# Designing a minibinder against a PilZ domain-containing protein from a Planctomycetota bacterium

Target sequence: MPRNNPETGEPQMAQNQERRRHPRTSIQDLPITLDGDTPLRVRDLSQSGACFFSETPLRMMTHVRFSFDFPLPDGSNAHAEGEGVVVRCERISPALGHYEVALFFQDLYPGSDRAIRDYLEAVA

Starting binder: MSEKVRRILDELRRRQGELTLEELAELAYRLRQANPMTPEERREQWREFYKIMKEHLRERGIPVQ

Backbone model:
């Protein structure tokens, strides 16, 4: 389907400054903690969610409390914490951790939105 | 309920069965960003969103919490 000029023909749903999809950043060496349990390895991160690897499945729509301790370039850490909801859980090879889980960040505790944004900007 | 929130919920209802998980997450993010009123209104908006989303998942045979 032909698209009009990007300056004039974009769909109405995409006219604001933010895109419909949030940028995902592939991440190495970042743990996510769920409900205070053993940290899990993050695959990617955005302002709205994370995908991470788990040895066990998480049921869809499970609510969890999550946290991050983000290493920043100046050697300090930034803490983010909130409540999230499992929105995808797929079986993958055991070499990658058995399951790939996507979590949506429903609520962020104070300062966490800034912490996530600062980290994403630092690793970009 | 604001007009922005209503449009998000209406889109979710109308496109039930057509949305990918990424599109569902995008709608949820838009809801998180839409006109946060009181804590009670915020909880009610999420309750309605999850109700529709759970119905969607159950129709696909996906167990939900």
């Amino acid at each position: 389907m032909p698209r009009n000029n990007p300056e004039t023909g974009e769909p109405q749903m995409a006219q604001n400054q933010e895109r419909r999809r949030h940028p995902r950043t592939s991440i190495q060496d970042l743990p996510i903690t769920l409900d205070g349990d053993t940290p899990l390895r993050v695959r990617d991160l955005s302002q709205s969610g994370a995908c991470f690897f788990s040895e066990t499945p998480l049921r869809m729509m499970t609510h969890v409390r999550f946290s991050f301790d983000f290493p920043l370039p100046d050697g300090s850490n930034a803490h983010a914490e909130g409540e999230g909801v499992v929105v995808r859980c797929e079986r993958i090879s055991p070499a990658l951790g058995h399951y790939e889980v996507a979590l949506f960040f429903q609520d962020l505790y104070p300062g966490s939105d800034r912490a996530i944004r600062d980290y994403l900007e630092a690793v970009a | 309920m604001s007009e922005k929130v209503r449009r998000i919920l209406d889109e979710l209802r109308r496109r039930q069965g057509e949305l990918t998980l990424e599109e569902l997450a995008e709608l949820a993010y838009r809801l998180r960003q839409a006109n946060p009123m009181t804590p009670e209104e915020r909880r009610e908006q999420w309750r309605e969103f999850y109700k529709i989303m759970k119905e969607h998942l159950r129709e696909r045979g996906i167990p939900v919490q």

All structures and binding effects here are model predictions, and experiments might show something different.

## Mutant 1

The first change was leucine 21 to alanine, in the binder's second helix, where the leucine rested against the target's Arg88. It left predicted affinity about the same. Alanine made no lasting contact, so the leucine probably contributed little in this pose. The starting design was kept.

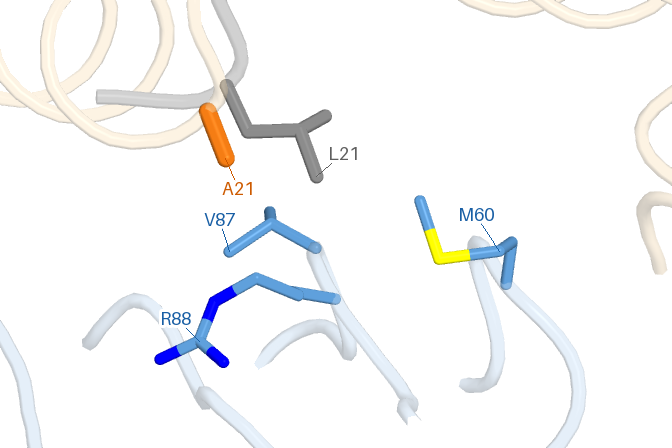
Leucine 21 to alanine near target Met60, Val87 and Arg88, with the old side chain gray, the new one orange and the target's residues blue. Throughout, dashed lines are the polar contacts of just the one model drawn; the discussion ignores those that don't recur across predictions.

## Mutant 2

The same leucine beside target Arg88 was changed to glutamate. The predicted effect on binding was a large increase. Glu21 formed a salt bridge with Arg88 and touched target Phe104, as did the binder's Leu24 and Ala25. Pairing opposite charges probably helped, and this became the best design so far.

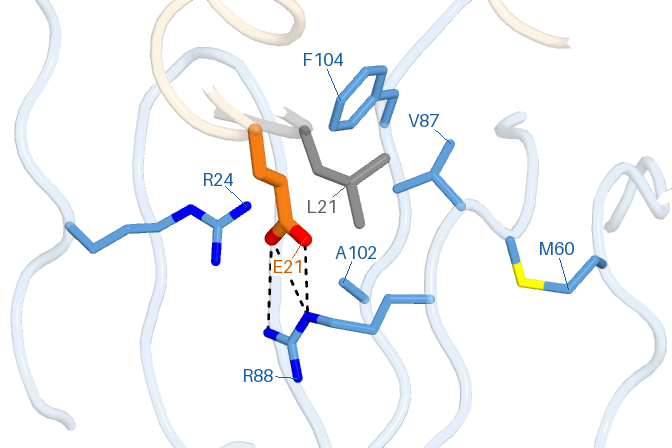
Leucine 21 to glutamate, with target Arg88, Phe104 and their neighbors.

## Mutant 3

Next came tyrosine 50 to serine, in the third helix. The tyrosine lay against target Met61, Val85 and Gln106, hydrogen-bonding to the last. This binder was a far weaker predicted hit than the best design so far. It had no reliable pose, perhaps because serine was too short to replace contacts this version depended on.

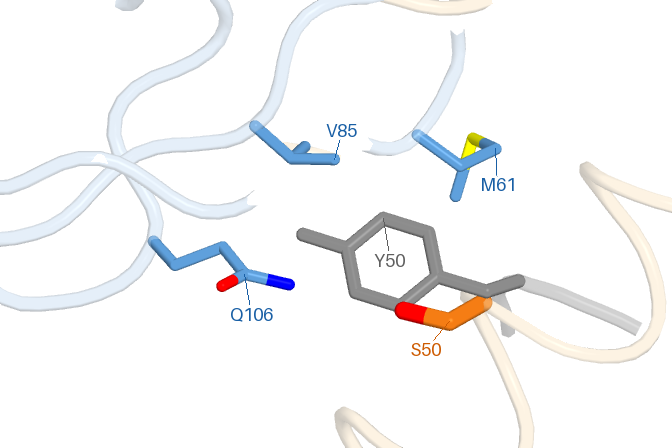
Tyrosine 50 to serine, with target Met61, Val85 and Gln106.

## Mutant 4

Arginine 32, in the second helix, was changed to lysine. It had hydrogen-bonded to the backbone of target Gln47 and Phe105, formed a salt bridge with Asp113, and touched Gln106 and Leu108. Predicted affinity fell sharply, and the binder could not be placed with confidence. Lysine keeps the charge, but its single amine probably could not reproduce the guanidinium group's spread of hydrogen bonds.

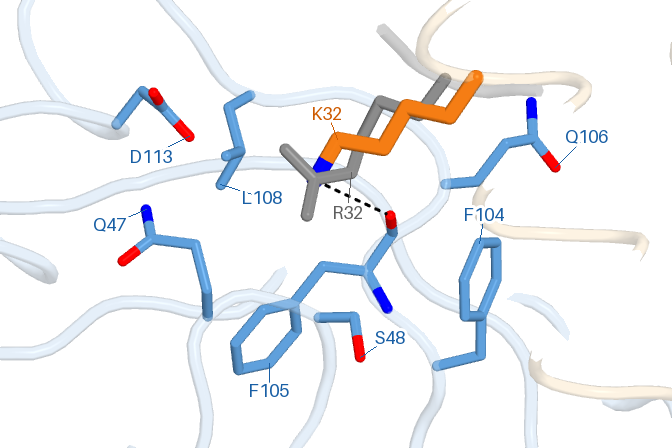
Arginine 32 to lysine among target Gln47, Phe105, Gln106, Leu108 and Asp113.

## Mutant 5

This mutant combined isoleucine 8 to methionine in the first helix, alanine 28 to tyrosine in the second, and methionine 37 to leucine in a loop. Only the alanine had steadily touched the target, at Phe104. The computed effect on binding was an increase.

Tyr28 lay against Phe104, while the other new residues stayed off the interface. The pose shifted: the binder's Glu21 left Arg88 and Phe104 for target Met60, and its Glu22 gained target Val87 and a salt bridge with Arg24. Aromatic packing is a plausible contributor, though no change was tested alone. All three were carried forward.

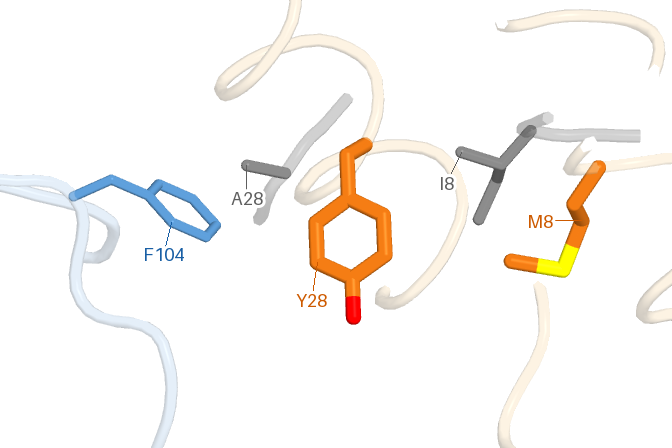
Alanine 28 to tyrosine and isoleucine 8 to methionine, with target Phe104.

## Mutant 6

Leucine 31, a second-helix residue with no persistent target contact, was changed to methionine. The binder was a much weaker predicted hit, with no dependable pose. Interface contacts do not explain this, although the leucine may support the binder's own fold.

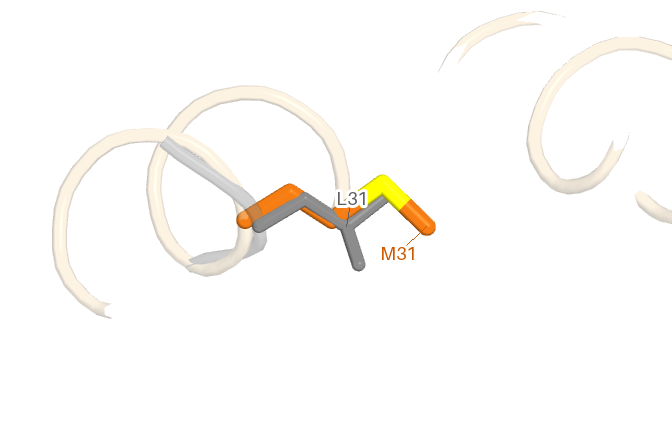
Leucine 31 to methionine, laid onto the earlier pose, with no target residue close enough to draw.

## Mutant 7

Proline 63, in the binder's tail, grazed target Arg59 and Met60 and was changed to aspartate. Modelled affinity dropped steeply. Asp63 made a salt bridge with Arg59, but the pose moved, separating the binder's Glu21 from Met60 and its Glu22 from target Val87. The new charge pair apparently could not offset that rearrangement or the loss of proline's rigidity.

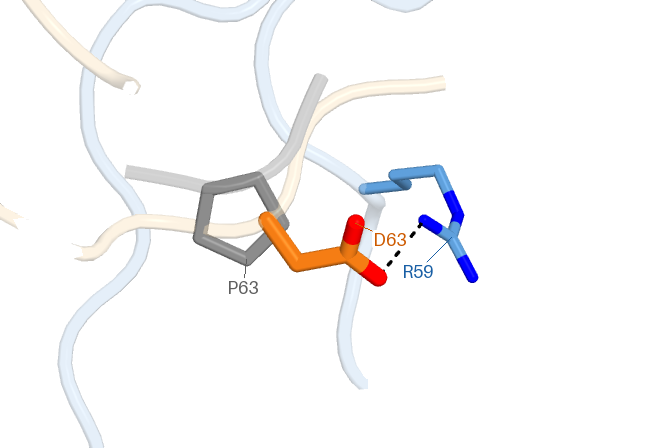
Proline 63 to aspartate beside target Arg59.

## Mutant 8

Glutamate 21, now resting on target Met60, was changed back to leucine. The predicted effect on binding was a large increase. Leu21 packed against both Met60 and Val87, and the binder's Glu22 reached target Ala102. Since the shift in mutant 5, position 21 had faced a greasy patch without its arginine partner, which probably explains the reversed preference. This became the best design so far.

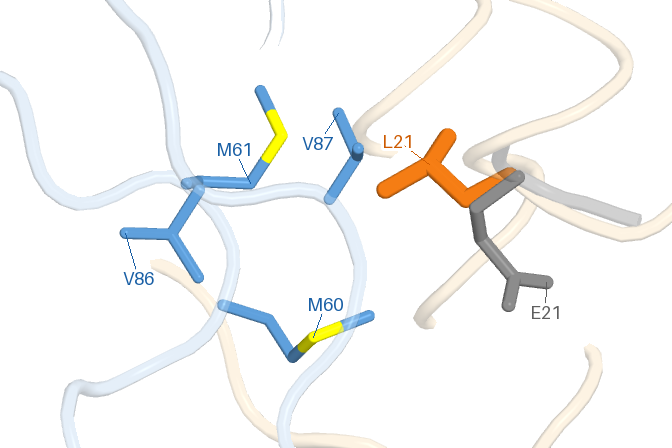
Glutamate 21 to leucine, with target Met60, Met61, Val86 and Val87.

## Mutant 9

Here alanine 25 to proline, leucine 31 to methionine and tyrosine 50 to phenylalanine came together. Ala25 had touched target Phe104, Tyr50 had touched Met61 and His63, and Leu31 had no regular partner. This was a far weaker predicted hit, and no trustworthy pose emerged. Proline could disrupt the second helix, and Met31 had already fared badly alone, so the loss says little about phenylalanine.

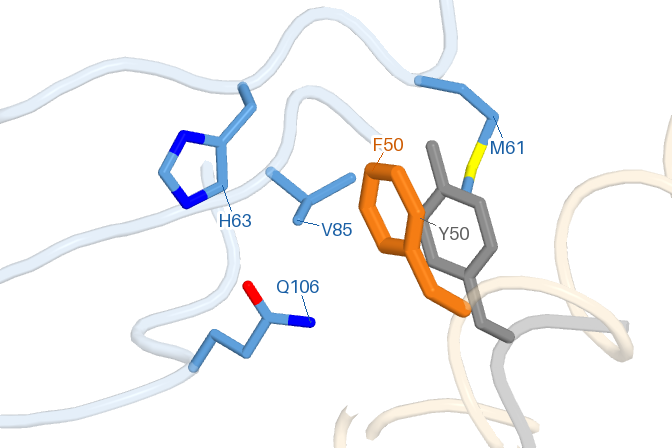
Tyrosine 50 to phenylalanine, with target Met61, His63, Val85 and Gln106.

## Mutant 10

Leucine 57, packed against target Met60 and Met61 from the third helix, was changed to arginine. This lowered predicted affinity. Arginine reached both methionines, but the binder's Ile62 lost its hold on Met60. A charged group probably suits this nonpolar surface less well.

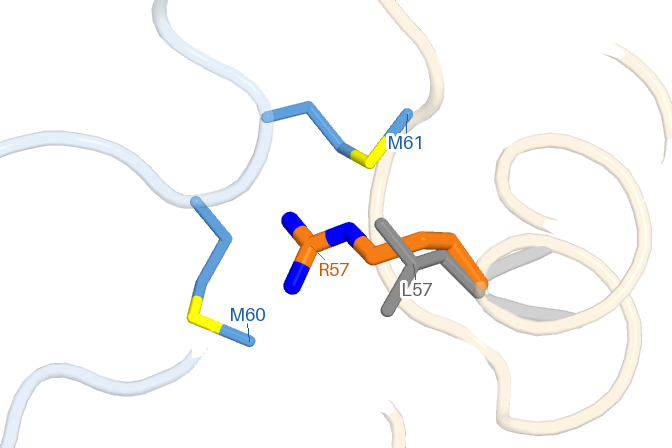
Leucine 57 to arginine against target Met60 and Met61.

## Mutant 11

Alanine 25, against target Phe104, was changed to leucine. The computed effect on binding was a decrease. Leucine added a contact with target Val87, but the pose shifted. Despite new hydrogen bonds elsewhere, the binder's Leu21 lost Met60, and its Glu22 lost Val87 and a salt bridge with Arg88. The extra bulk seems to have displaced the helix.

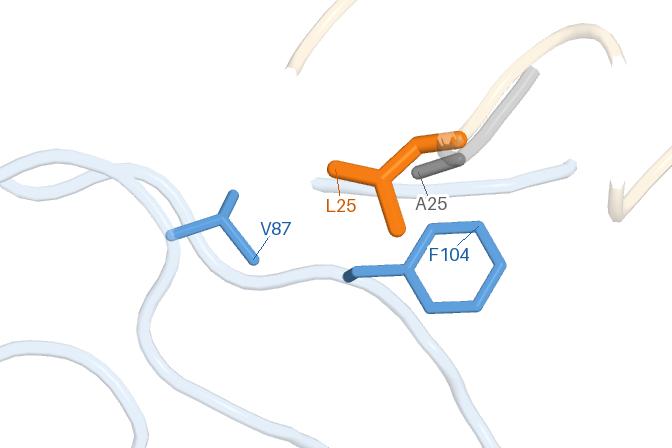
Leucine replacing alanine 25, with target Val87 and Phe104.

## Mutant 12

This mutant combined alanine 25 to serine, glutamate 26 to tyrosine and glutamine 33 to methionine. Ala25 had touched target Phe104, Glu26 had formed salt bridges with Arg21 and Arg24, and Gln33 had no stable contact. The predicted hit was comparable to the best design so far. Ser25 kept Phe104, Tyr26 lay along the target's loop from Arg19 to His22, and Met33 stayed clear. The changes may have been individually neutral or offset each other, and none was kept.

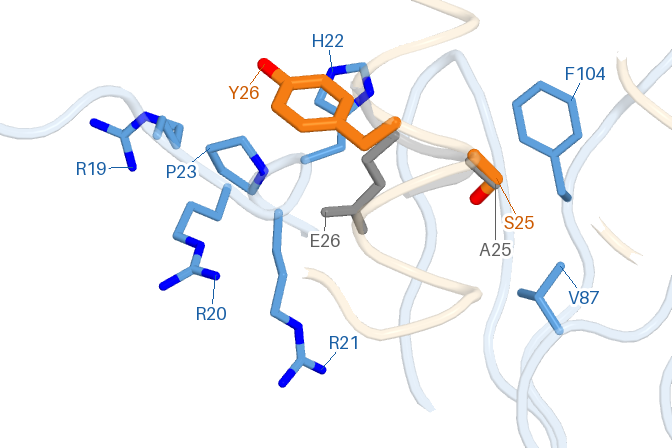
Glutamate 26 to tyrosine and alanine 25 to serine, with target Arg19 to Pro23, Val87 and Phe104.

## Mutant 13

Glutamate 26, paired with target Arg21 and Arg24, was changed on its own to glutamine. Predicted affinity was essentially unaltered. Gln26 only brushed those arginines and His22, suggesting that the salt bridges were worth little, as is common on exposed loops. Glutamate stayed.

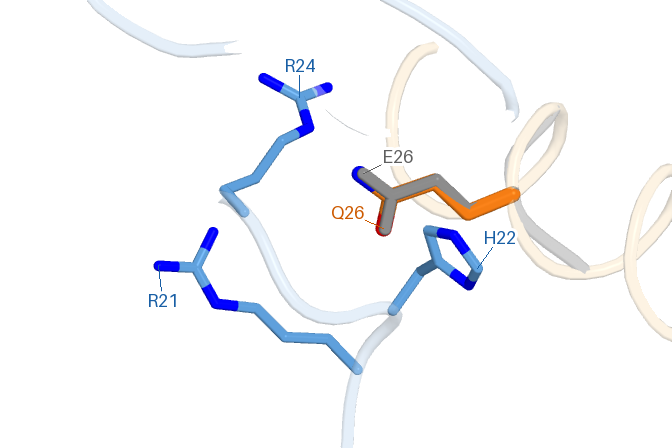
Glutamate 26 to glutamine near target Arg21, His22 and Arg24.

## Mutant 14

Tyrosine 50, lying on target Met61 and His63, was changed to threonine. There was no appreciable change in computed binding, and tyrosine was retained. Threonine hardly reached Met61. The contrast with serine in mutant 3 may reflect the newer pose, in which Tyr50 had already given up its hydrogen bond to target Gln106.

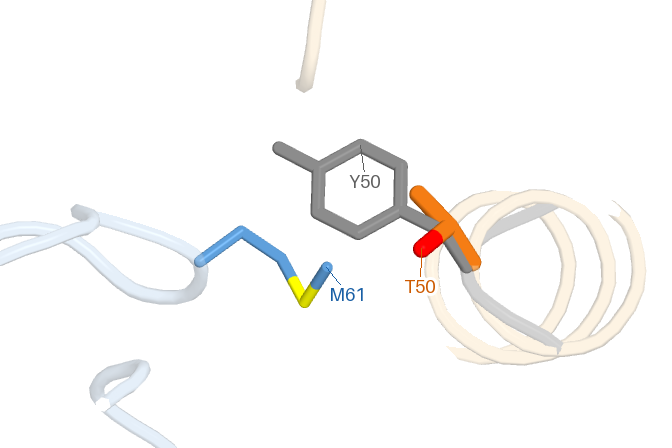
Tyrosine 50 to threonine beside target Met61.

## Mutant 15

Tyrosine 29, in the second helix, touched target His22, Gln47, Ser48 and Phe104 and was changed to tryptophan. The result was a comparable predicted hit and was not adopted. Trp29 kept those partners except His22, so either large aromatic ring appears to fit.

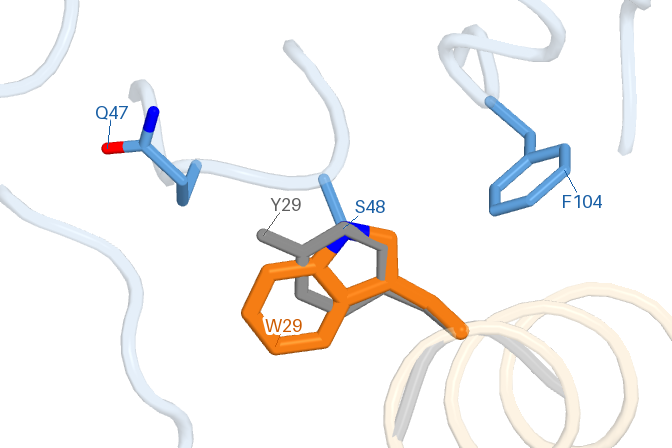
Tyrosine 29 to tryptophan, with target Gln47, Ser48 and Phe104.

## Mutant 16

The changes were arginine 32 to alanine, glutamine 33 to tryptophan and tyrosine 50 to tryptophan. Arg32 by now only skimmed target Gln106, Gln33 had no steady partner, and Tyr50 touched Met61 and His63. Together they greatly reduced predicted affinity. Ala32 and Trp33 made no lasting contact, Trp50 added target Val85, and the binder's Ile62 lost Met60. These small differences do not explain the size of the loss or single out a cause.

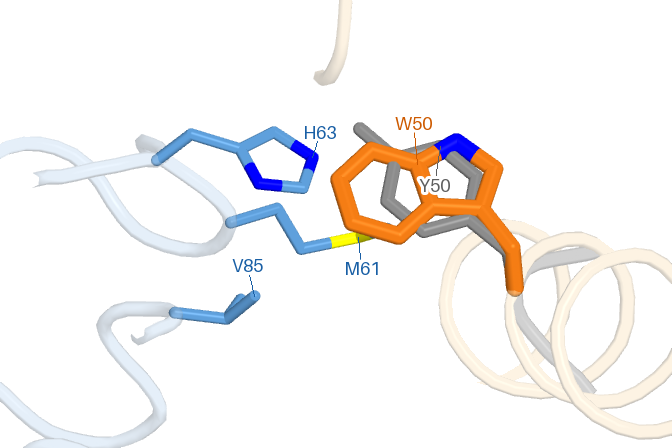
Tyrosine 50 to tryptophan, with target Met61, His63 and Val85.

## Mutant 17

Leucine 21, against target Met60 and Val87, was changed to phenylalanine. The modelled effect on binding was a decrease. The ring also reached Met61, but the binder's Glu22 lost target Ala102 and its Trp46 lost Phe104. Phenylalanine was probably too bulky to leave the surrounding packing intact.

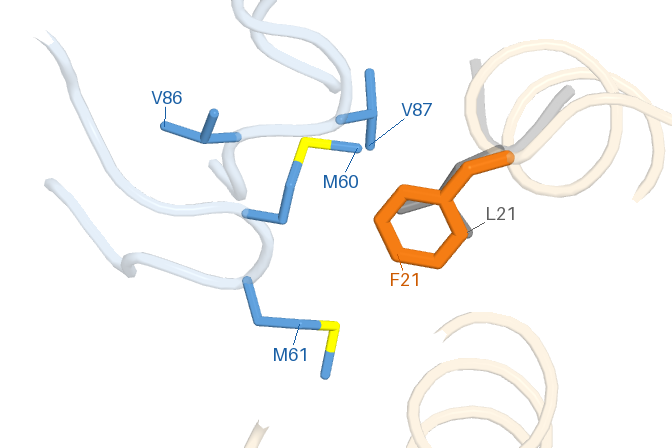
Leucine 21 to phenylalanine, with target Met60, Met61, Val86 and Val87.

## Mutant 18

Arginine 30, in the second helix, lightly touched target Arg20, Arg21 and His22 and was changed to lysine. This predicted hit was on a par with the best design so far. Lys30 settled against His22, and this peripheral site seemed to accept either basic residue. Arginine stayed.

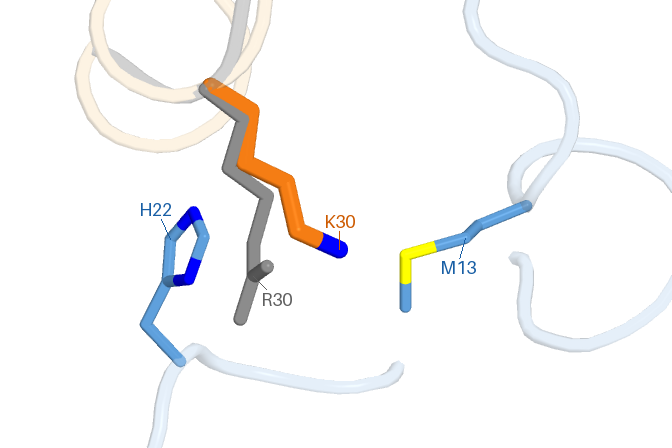
Arginine 30 to lysine, with target Met13 and His22.

## Mutant 19

This mutant combined tyrosine 28 to alanine, tyrosine 29 to glutamate and glutamine 65 to phenylalanine. Both tyrosines had packed against target Phe104, with Tyr29 also touching His22, Gln47 and Ser48, while Gln65 had no consistent contact. Predicted affinity fell a long way. The pose shifted, and none of the new residues held onto the target. Losing both rings is the likeliest cause, though the changes were not separated.

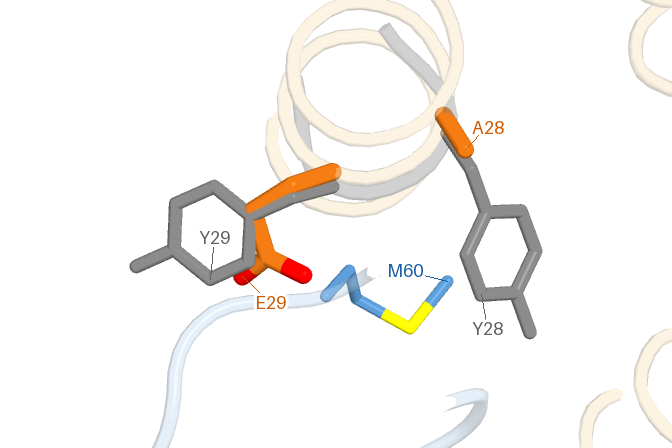
Tyrosine 29 to glutamate and tyrosine 28 to alanine, with target Met60.

## The best design

Mutant 8 was the best overall, with a confidently modelled interface and far stronger predicted binding than the start. It carried isoleucine 8 to methionine, alanine 28 to tyrosine and methionine 37 to leucine, with position 21 back at its original leucine.

Final sequence: MSEKVRRMLDELRRRQGELTLEELAELYYRLRQANPLTPEERREQWREFYKIMKEHLRERGIPVQ

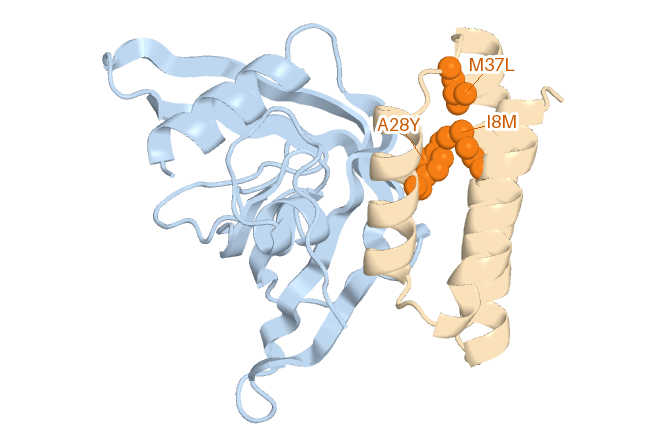
The final complex, with the target pale blue, the binder pale orange and side chains that differ from the start as orange spheres.

## What this target wants

The predictions favor nonpolar cover of the target's Phe104, Val87, Met60 and Met61. On the binder's second helix, that means a small residue at 25 and aromatic rings at 28 and 29 around Phe104. Position 21 favors leucine when it faces Met60 and Val87, and favored glutamate only in the pose where it could pair with Arg88.

From the third helix and tail, Trp46 covers target Val85, Phe104 and Gln106, while Met53, Leu57 and Ile62 cover the methionines, although of these only Leu57 was varied. The binder's Glu22, also untested, pairs with target Arg24 and Arg88. Positions 26 and 30 look tolerant, and position 50 accepted threonine in the final pose.

The predictions argue against extra bulk at 21 or 25, arginine at 57, and replacing Leu31, Arg32 or Pro63 without good reason. An added contact often came with weaker predicted binding when existing packing was disturbed.